The target is Immunity protein 51 from Methylobacteriaceae, possibly just one domain of it: MAAGPSTDRETYAPFILGRSLLLVDPGLTAKAGIFRRRTGWIGNGYDWQSVATTVLTMRHPDMSGRIAFDSSADMFVARGDPADLIILAGAMRTAYHDDGLLTDVLSRAVLD

The starting antibody Fv, with its heavy chain (HC) and light chain (LC) each numbered sequentially: VH: DVQLQESGPSLVKPSQTLSLTCSVTGDSITSDVWSWIRKFPGNRLEYMGYVNSAGKANYNPSLKSRISITRDTSKNQYYLDLNSVTTEDTATYYCANRRFEYWGQGTLVTVSA VL: DIVLTQSPATLSVTPGNSVSLSCRASQSVKDILHWYQQKSHESPRLLIKYATELESGIPSRFRGRGRGTRFRLSINSVETEDFGMYFCQQIYNRPYTFGGGTKLEIK

Predicted starting complex, target first:
């Protein structure tokens, strides 16, 4: 069955927040260009996981041990307590929609 | 200006540990991800693993518990240890950076009794 | 693991003629495929990144095409310095894998 309607303020577009925090195509691939400006980055789900790890270190270090990842090449996946995922979703949405911030996050991120 | 140079023994006996060093000049080892790749006789290439800029290693599952990649930031070097070698581990071993734009010359290691 | 199958295994060509090398992936790697040249007694050299992008300093006679599972490397008007091994590599999914290579040799 389809989920009930959501408002723009309750979605973390293009991230999907449910039991997990997800990023899939087309949102995942739409930012590949920013990643590929840095050699080795391709903008896949693993690379978005590195963005999330860096965001946690920069802005929410108290949460870094409580978030688990289950990403693949085609999907970013973060798992954790609902309250923690809401905070992460907001931070990830902010980085997604601010090319300067995303570029800065990538300059600090570890390619894994 | 980045240069990588492999060093270590060219001959290792079966069941021993193969140990190689990659010396990096022209960049700090903490600024990149550093890989080991090997090329078998017959030209097959295998990506072995890496140590990331934070010092954490990640390995090809095919090598599982036999492989260790570590680094020494004070010497600007990183290392390959491959345990319990057999003649199937005879290969040319390369170190390379994250982009694979810089490679060492390669060092042939023969595993033979 | 994603298997990359290169063909032909060996390709003999007279300098001045053009060639095309094939790389086929066992599953889609989108455009996340690179091409390398390796001459005798040298390390691999990156030629093409992301299936089609020529690496800085590589002659324009090299051209990459393809996406998904089927990729080709073309060399227009082969020069004597082009002989050697050619490898494709995917960095789409871990572990990263290489093709078995194509040897380009003088006829």
């Amino acid at each position: 069955m389809a989920a009930g309607p959501s408002t723009d303020r309750e979605t973390y577009a293009p991230f999907i927040l449910g039991r997990s925090l997800l990023l899939v195509d087309p949102g995942l691939t739409a930012k590949a260009g920013i990643f590929r400006r840095r050699t080795g980055w391709i903008g896949n789900g693993y690379d978005w996981q590195s963005v999330a790890t860096t965001v946690l270190t920069m802005r929410h270090p108290d949460m870094s041990g409580r978030i688990a990842f289950d990403s693949s090449a085609d999907m970013f996946v973060a798992r954790g307590d609902p309250a923690d995922l809401i905070i992460l979703a907001g931070a990830m949405r902010t980085a997604y929609h601010d090319d300067g911030l995303l570029t800065d996050v990538l300059s600090r991120a570890v390619l894994d | 200006d980045v240069q990588l140079q492999e060093s270590g023994p060219s001959l290792v006996k079966p069941s021993q540990t193969l140990s190689l060093t990659c010396s990096v000049t022209g960049d700090s080892i903490t600024s990149d991800v550093w890989s080991w790749i090997r090329k078998f006789p017959g030209n097959r290439l295998e990506y072995m693993g890496y140590v990331n800029s934070a010092g954490k290693a990640n390995y090809n599952p095919s090598l599982k518990s036999r492989i260790s990649i570590t680094r020494d930031t004070s010497k600007n070097q990183y290392y390959l240890d491959l345990n319990s070698v057999t003649t199937e581990d005879t290969a040319t071993y390369y170190c390379a950076n994250r982009r694979f734009e810089y490679w060492g010359q390669g060092t042939l290691v023969t595993v033979s009794a | 693991d994603i298997v990359l199958t290169q063909s032909p295994a060996t390709l003999s060509v007279t300098p001045g003629n053009s060639v095309s090398l094939s790389c086929r992936a066992s599953q889609s790697v989108k455009d996340i495929l690179h091409w390398y040249q390796q001459k005798s007694h040298e390390s691999p050299r990156l030629l093409i990144k992301y299936a089609t992008e020529l690496e800085s300093g590589i002659p324009s006679r090299f051209r990459g095409r393809g996406r998904g599972t089927r990729f080709r490397l073309s060399i227009n008007s082969v020069e004597t310095e082009d002989f050697g091994m050619y490898f494709c590599q995917q960095i789409y999914n871990r572990p990263y894998t290489f093709g078995g290579g194509t040897k380009l040799e003088i006829k």

None of these binders has been made or assayed, so every structure and binding effect is a prediction.

As a variant of the starting design, HC Val33Arg is predicted to bind about equally well. In CDR-H1, valine packs on the target's Leu111, whereas arginine hydrogen-bonds to the backbone of Asp112, the last target residue. LC Tyr50 also loses its packing on the target's Arg36. The gains and losses seem to cancel, and the starting design remains the incumbent.

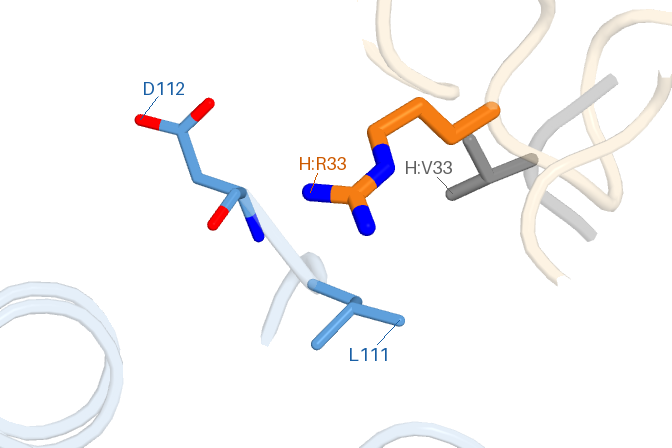
HC Val33Arg near Leu111 and Asp112, with the old side chain gray, the new one orange and target residues blue. The close-ups each come from a single predicted structure, whose polar contacts are dashed; some don't hold up in repeat predictions, and the text doesn't count them.

The HC Ser53Leu mutant is built from the incumbent and is predicted to be much the weaker binder. This CDR-H2 serine only grazes the target's Val110, and with leucine the complex cannot be modelled reliably. There may be little room for a larger side chain.

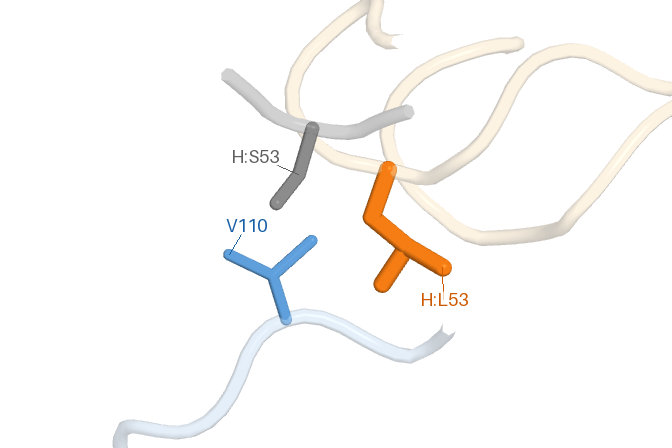
HC Ser53Leu beside the target's Val110.

If HC Asn52Asp is tested, it should come out far behind the incumbent. Asn52, also in CDR-H2, packs on the target's Val110, but the mutant has no dependable bound structure. Aspartate has nearly the same shape, so I suspect the charge, which would sit near a hydrophobic stretch ending in the acidic Asp112.

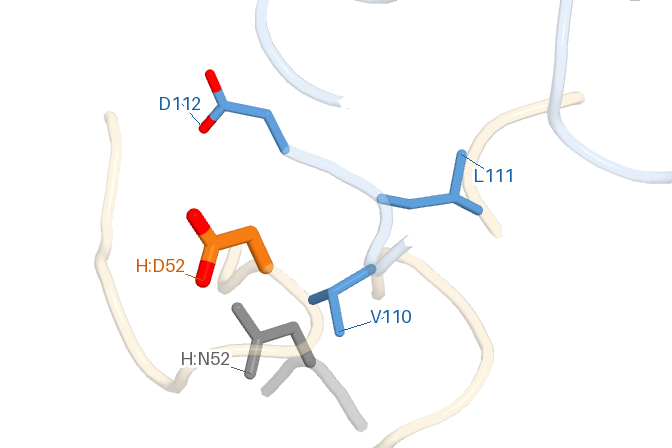
HC Asn52Asp with target residues Val110, Leu111 and Asp112.

Next is LC Asp31Asn, which sharply diminishes predicted binding. This CDR-L1 aspartate forms a salt bridge with Arg36 on a target helix, and the mutant's placement is uncertain. Asparagine keeps the size but drops the charge, suggesting that the ion pair matters.

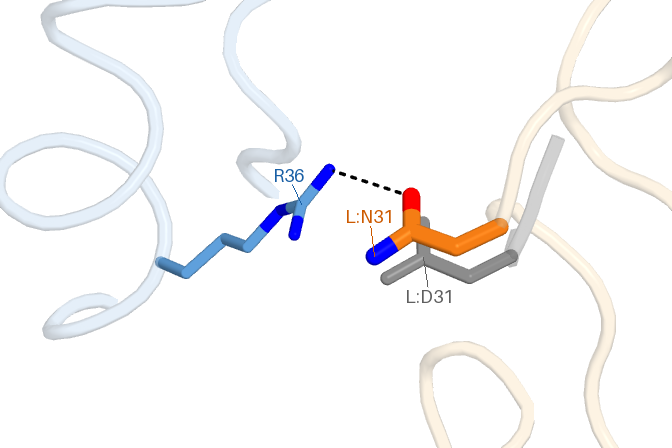
LC Asp31Asn and the target's Arg36.

HC Arg98Trp is predicted to be a far weaker binder than the incumbent. In the starting model, this CDR-H3 arginine packs on the target's Leu111, while tryptophan yields no trustworthy complex. A rigid double ring may not fit where a flexible chain does, though the lost charge could also contribute.

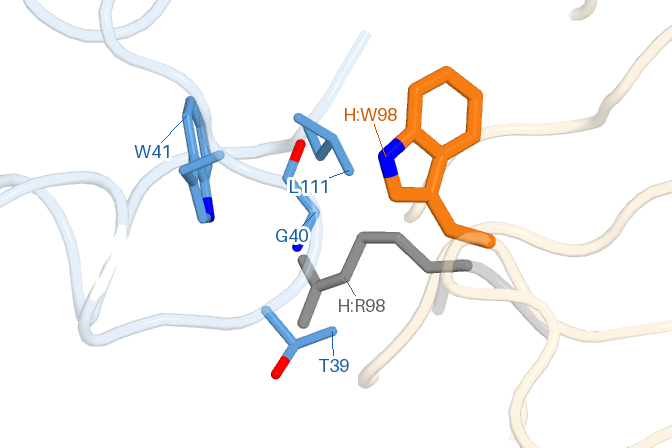
HC Arg98Trp laid onto the earlier design's pose, with the target's Thr39, Gly40, Trp41 and Leu111.

Built from the same incumbent, HC Ser53Asp is much the weaker binder in the modelling. Serine's light touch on the target's Val110 again gives way to an unresolved binding mode. Since both a hydrophobic and an acidic replacement fare badly, size or loop conformation looks a likelier cause than polarity.

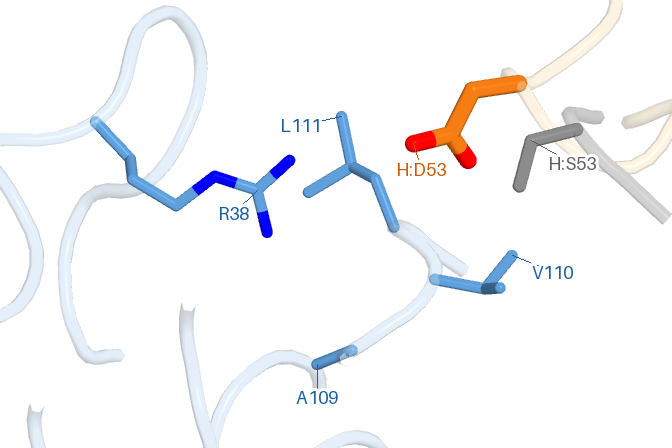
HC Ser53Asp among target residues Arg38, Ala109, Val110 and Leu111.

In a test, LC Asn93Asp should come out ahead of the incumbent. Both residues at this CDR-L3 position hydrogen-bond to the target's helical Tyr46 and pack on Ala73. A carboxylate may accept the tyrosine's hydrogen bond more strongly, but the contacts alone do not explain the gain. This mutant becomes the incumbent.

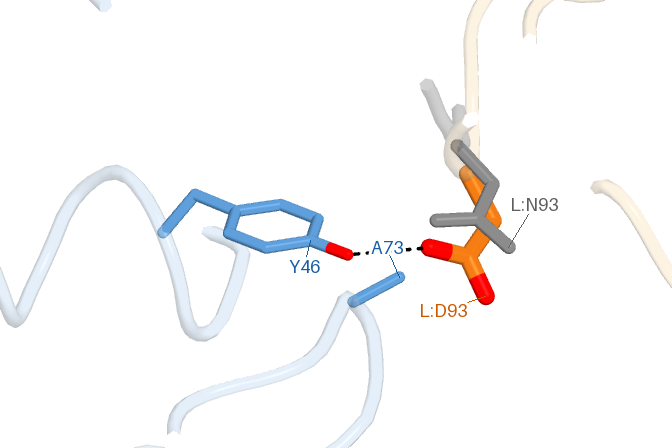
LC Asn93Asp with the target's Tyr46 and Ala73.

One residue along is LC Arg94Asp, and predicted binding is greatly diminished by it. In the incumbent, the arginine packs on the target's Tyr46 and holds Asp112 through both a backbone hydrogen bond and a salt bridge. No convincing complex emerges with aspartate, which is probably too short for that job and would be repelled by Asp112.

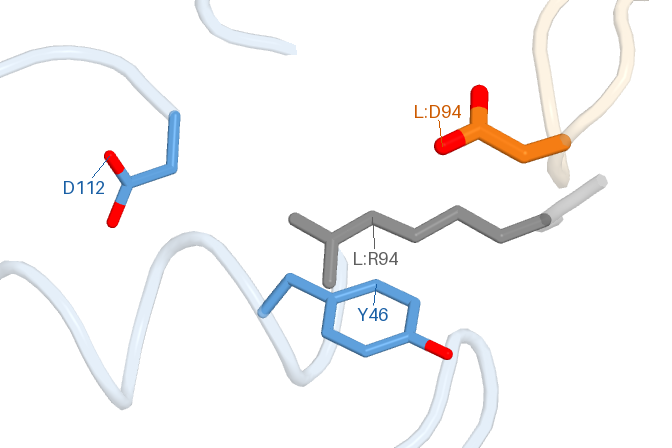
LC Arg94Asp with the target's Tyr46 and Asp112.

As a variant of the incumbent, HC Val33Ile is a stronger predicted binder. Isoleucine packs on the target's Leu111 just as valine does, and its extra carbon plausibly fills the space better while preserving the hydrophobic contact that arginine gives up. The change is carried forward alongside LC Asp93.

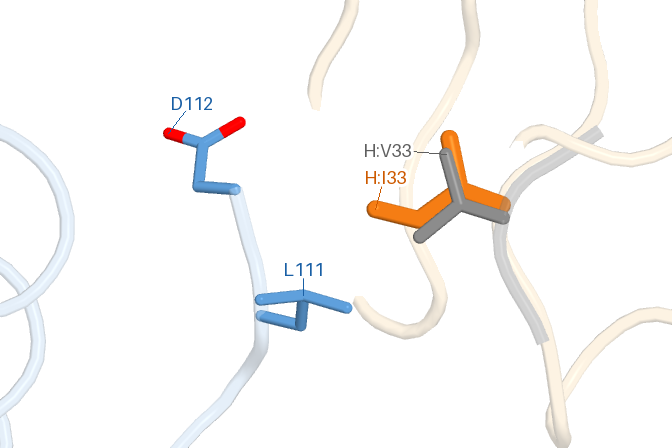
HC Val33Ile next to the target's Leu111 and Asp112.

The HC Tyr50Phe mutant, made from this new incumbent, is expected to be the weaker binder. The CDR-H2 tyrosine packs on the target's Asp112 and hydrogen-bonds to it, while phenylalanine retains only the packing. LC Asp93 also loses a hydrogen bond that it makes to the target's Ala73 backbone in the incumbent. The hydroxyl appears to be useful.

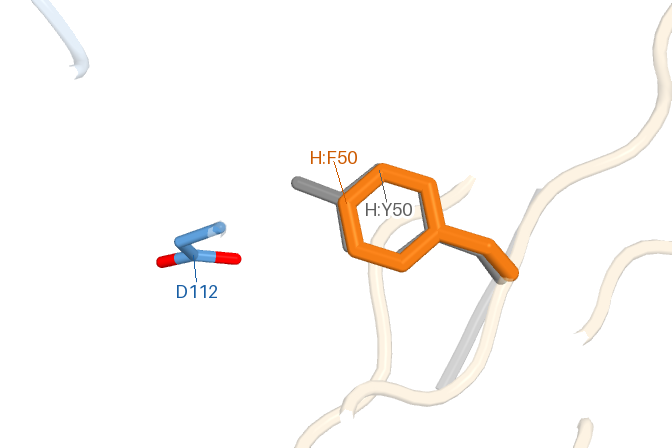
HC Tyr50Phe against the target's Asp112.

If tested, LC Tyr92Asn should fall well behind the incumbent. This CDR-L3 tyrosine packs on the target's Ala73 and Asp74, hydrogen-bonds to Asp74 and makes a backbone hydrogen bond with Asn44. With asparagine, the Fv cannot be placed with any certainty, perhaps because a small amide cannot cover the surface that the ring does.

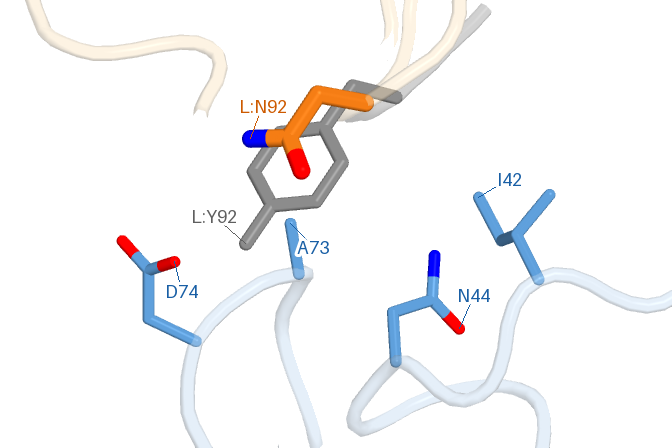
LC Tyr92Asn with target residues Ile42, Asn44, Ala73 and Asp74.

With HC Tyr50Met, computed binding is heavily diminished. Methionine only brushes the target's Asp112, so both the hydrogen bond and the close packing are gone. Set beside the milder loss with phenylalanine, this suggests that the ring contributes too.

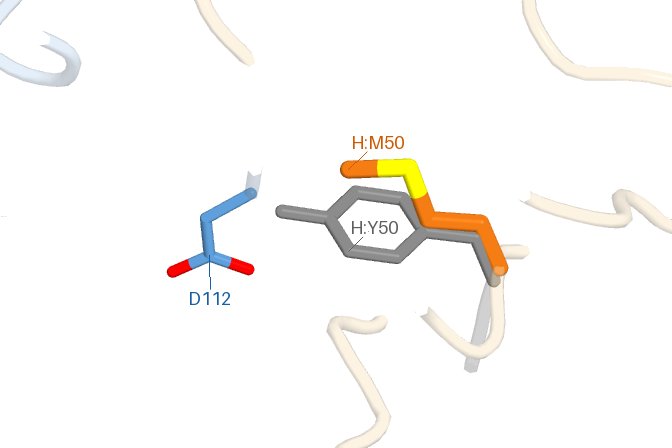
HC Tyr50Met near the target's Asp112.

HC Tyr50Gln is also predicted to bind more weakly than the incumbent. Glutamine could in principle donate a hydrogen bond, but it hardly reaches the target's Asp112. It loses less than methionine despite similarly sparse contact, possibly because a polar group is better tolerated beside a carboxylate.

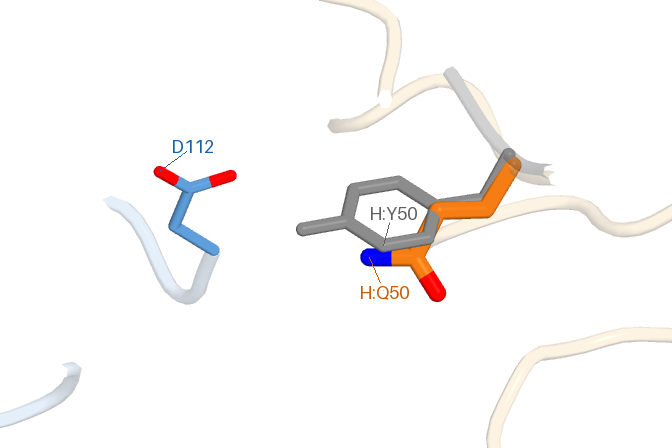
HC Tyr50Gln near the target's Asp112.

The LC Ile32Ala mutant is built from the incumbent and is by far the weaker predicted binder. In CDR-L1, alanine still packs on the target's Ile42, as isoleucine does, but the interface shifts. HC Tyr50 gains a hydrogen bond to the Asp112 backbone, and LC Tyr50 gains packing on Arg36 and a hydrogen bond to the Gly40 backbone. Meanwhile, the incumbent's hydrogen bonds from HC Asn52 to Asp112 and from LC Asp93 to Ala73 disappear. My reading is that the new contacts cannot make up for these losses and the missing hydrophobic bulk.

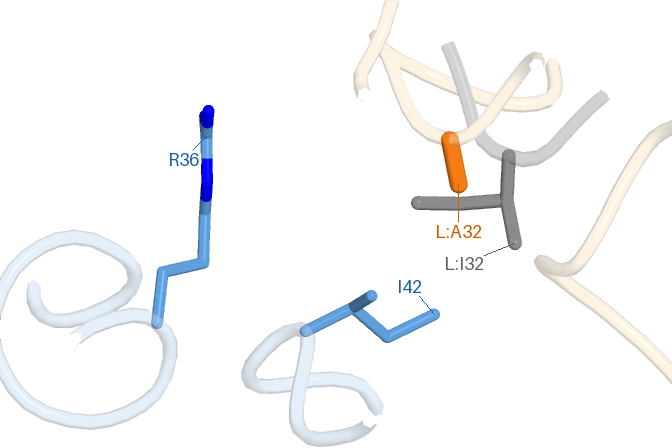
LC Ile32Ala with the target's Arg36 and Ile42.

Put to a test, LC Tyr92Asp should trail the incumbent by a wide margin. In place of tyrosine's packing and hydrogen bonds, it sets a negative charge close to the target's Asp74, and LC Lys30 loses its salt bridge to the target's Asp25. Repulsion probably plays a part, but neutral asparagine also does badly, which points to the missing ring.

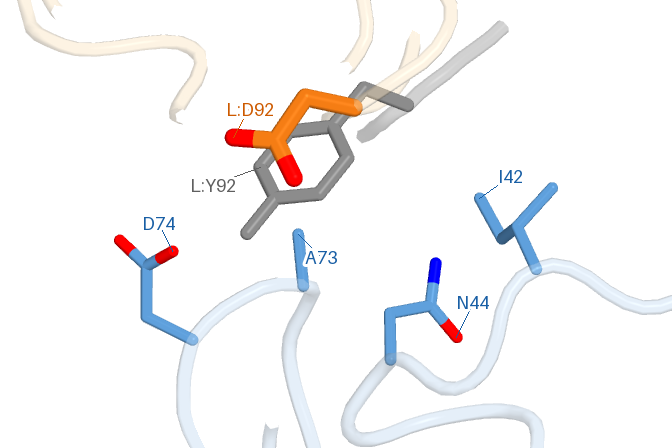
LC Tyr92Asp with target residues Ile42, Asn44, Ala73 and Asp74.

At the same position, LC Tyr92Trp greatly enhances predicted binding. Tryptophan keeps the backbone hydrogen bond with the target's Asn44, the hydrogen bond to Asp74 and the packing on Ala73 and Asp74, and it adds packing on Ile42 and Asn44. The broader indole seems to cover more of these target loops while still offering a hydrogen-bond donor. This mutant takes over as the incumbent.

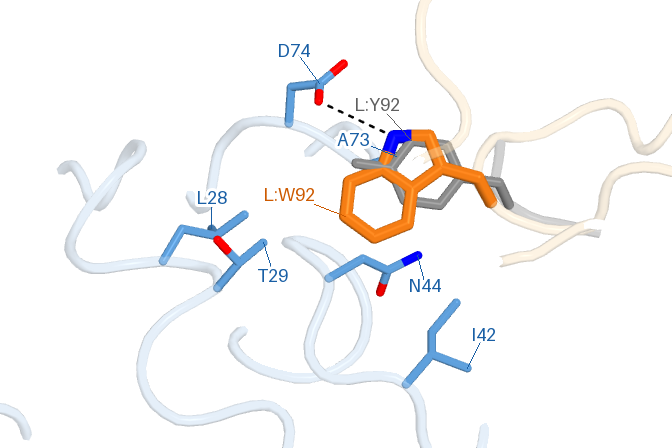
LC Tyr92Trp among target residues Leu28, Thr29, Ile42, Asn44, Ala73 and Asp74.

As a variant of that incumbent, HC Ser53Phe is predicted to be a much weaker binder. Phenylalanine packs on the target's Leu111, whereas serine merely skims Val110, so the contacts do not account for the drop. It does fit the inference from leucine and aspartate that this position wants to stay small.

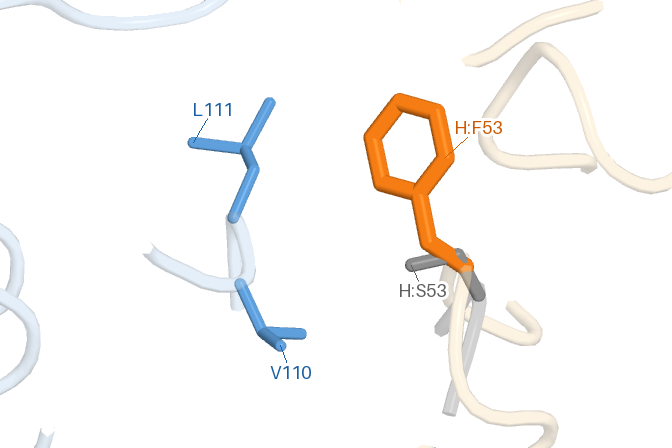
HC Ser53Phe with the target's Val110 and Leu111.

The best design overall combines HC Val33Ile, LC Asn93Asp and LC Tyr92Trp. It has a confidently modelled interface and is predicted to bind far better than the start: VH: DVQLQESGPSLVKPSQTLSLTCSVTGDSITSDIWSWIRKFPGNRLEYMGYVNSAGKANYNPSLKSRISITRDTSKNQYYLDLNSVTTEDTATYYCANRRFEYWGQGTLVTVSA VL: DIVLTQSPATLSVTPGNSVSLSCRASQSVKDILHWYQQKSHESPRLLIKYATELESGIPSRFRGRGRGTRFRLSINSVETEDFGMYFCQQIWDRPYTFGGGTKLEIK

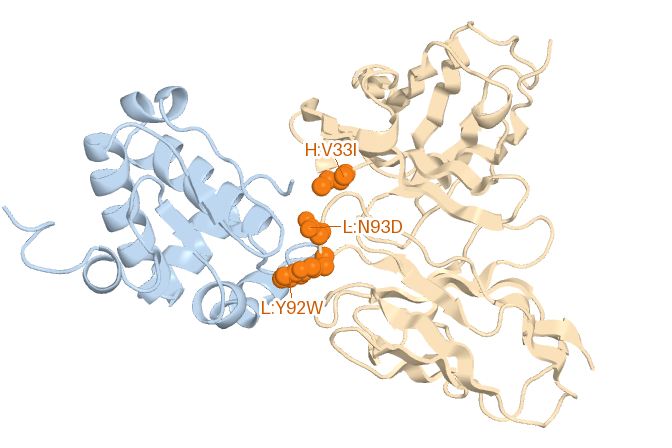
The final complex, with the target pale blue, the binder pale orange and side chains that differ from the start as orange spheres.

For this target, the predictions favor a large aromatic with a hydrogen-bond donor at LC 92, best of all tryptophan, lying across the target's Ile42, Asn44, Ala73 and Asp74. They also favor hydrophobic bulk from LC Ile32 against Ile42 and from HC Ile33 against Leu111. Acidic side chains suit LC 31, facing Arg36, and LC 93, facing Tyr46, even though the latter lies near Asp74.

The target's Asp112 prefers donors and positive charge, supplied in the final model by HC Tyr50, HC Asn52, HC Lys56 and LC Arg94. LC Lys30 likewise pairs with Asp25 and Asp74, and HC Arg99 packs on Thr39, although neither these two binder residues nor HC Lys56 is varied here.

On the same predictions, avoid aspartate at HC 52, LC 92 and LC 94, tryptophan in place of HC Arg98, and side chains larger than serine at HC 53. Keep both the ring and the hydroxyl of HC Tyr50, and do not shrink LC 32 or LC 92.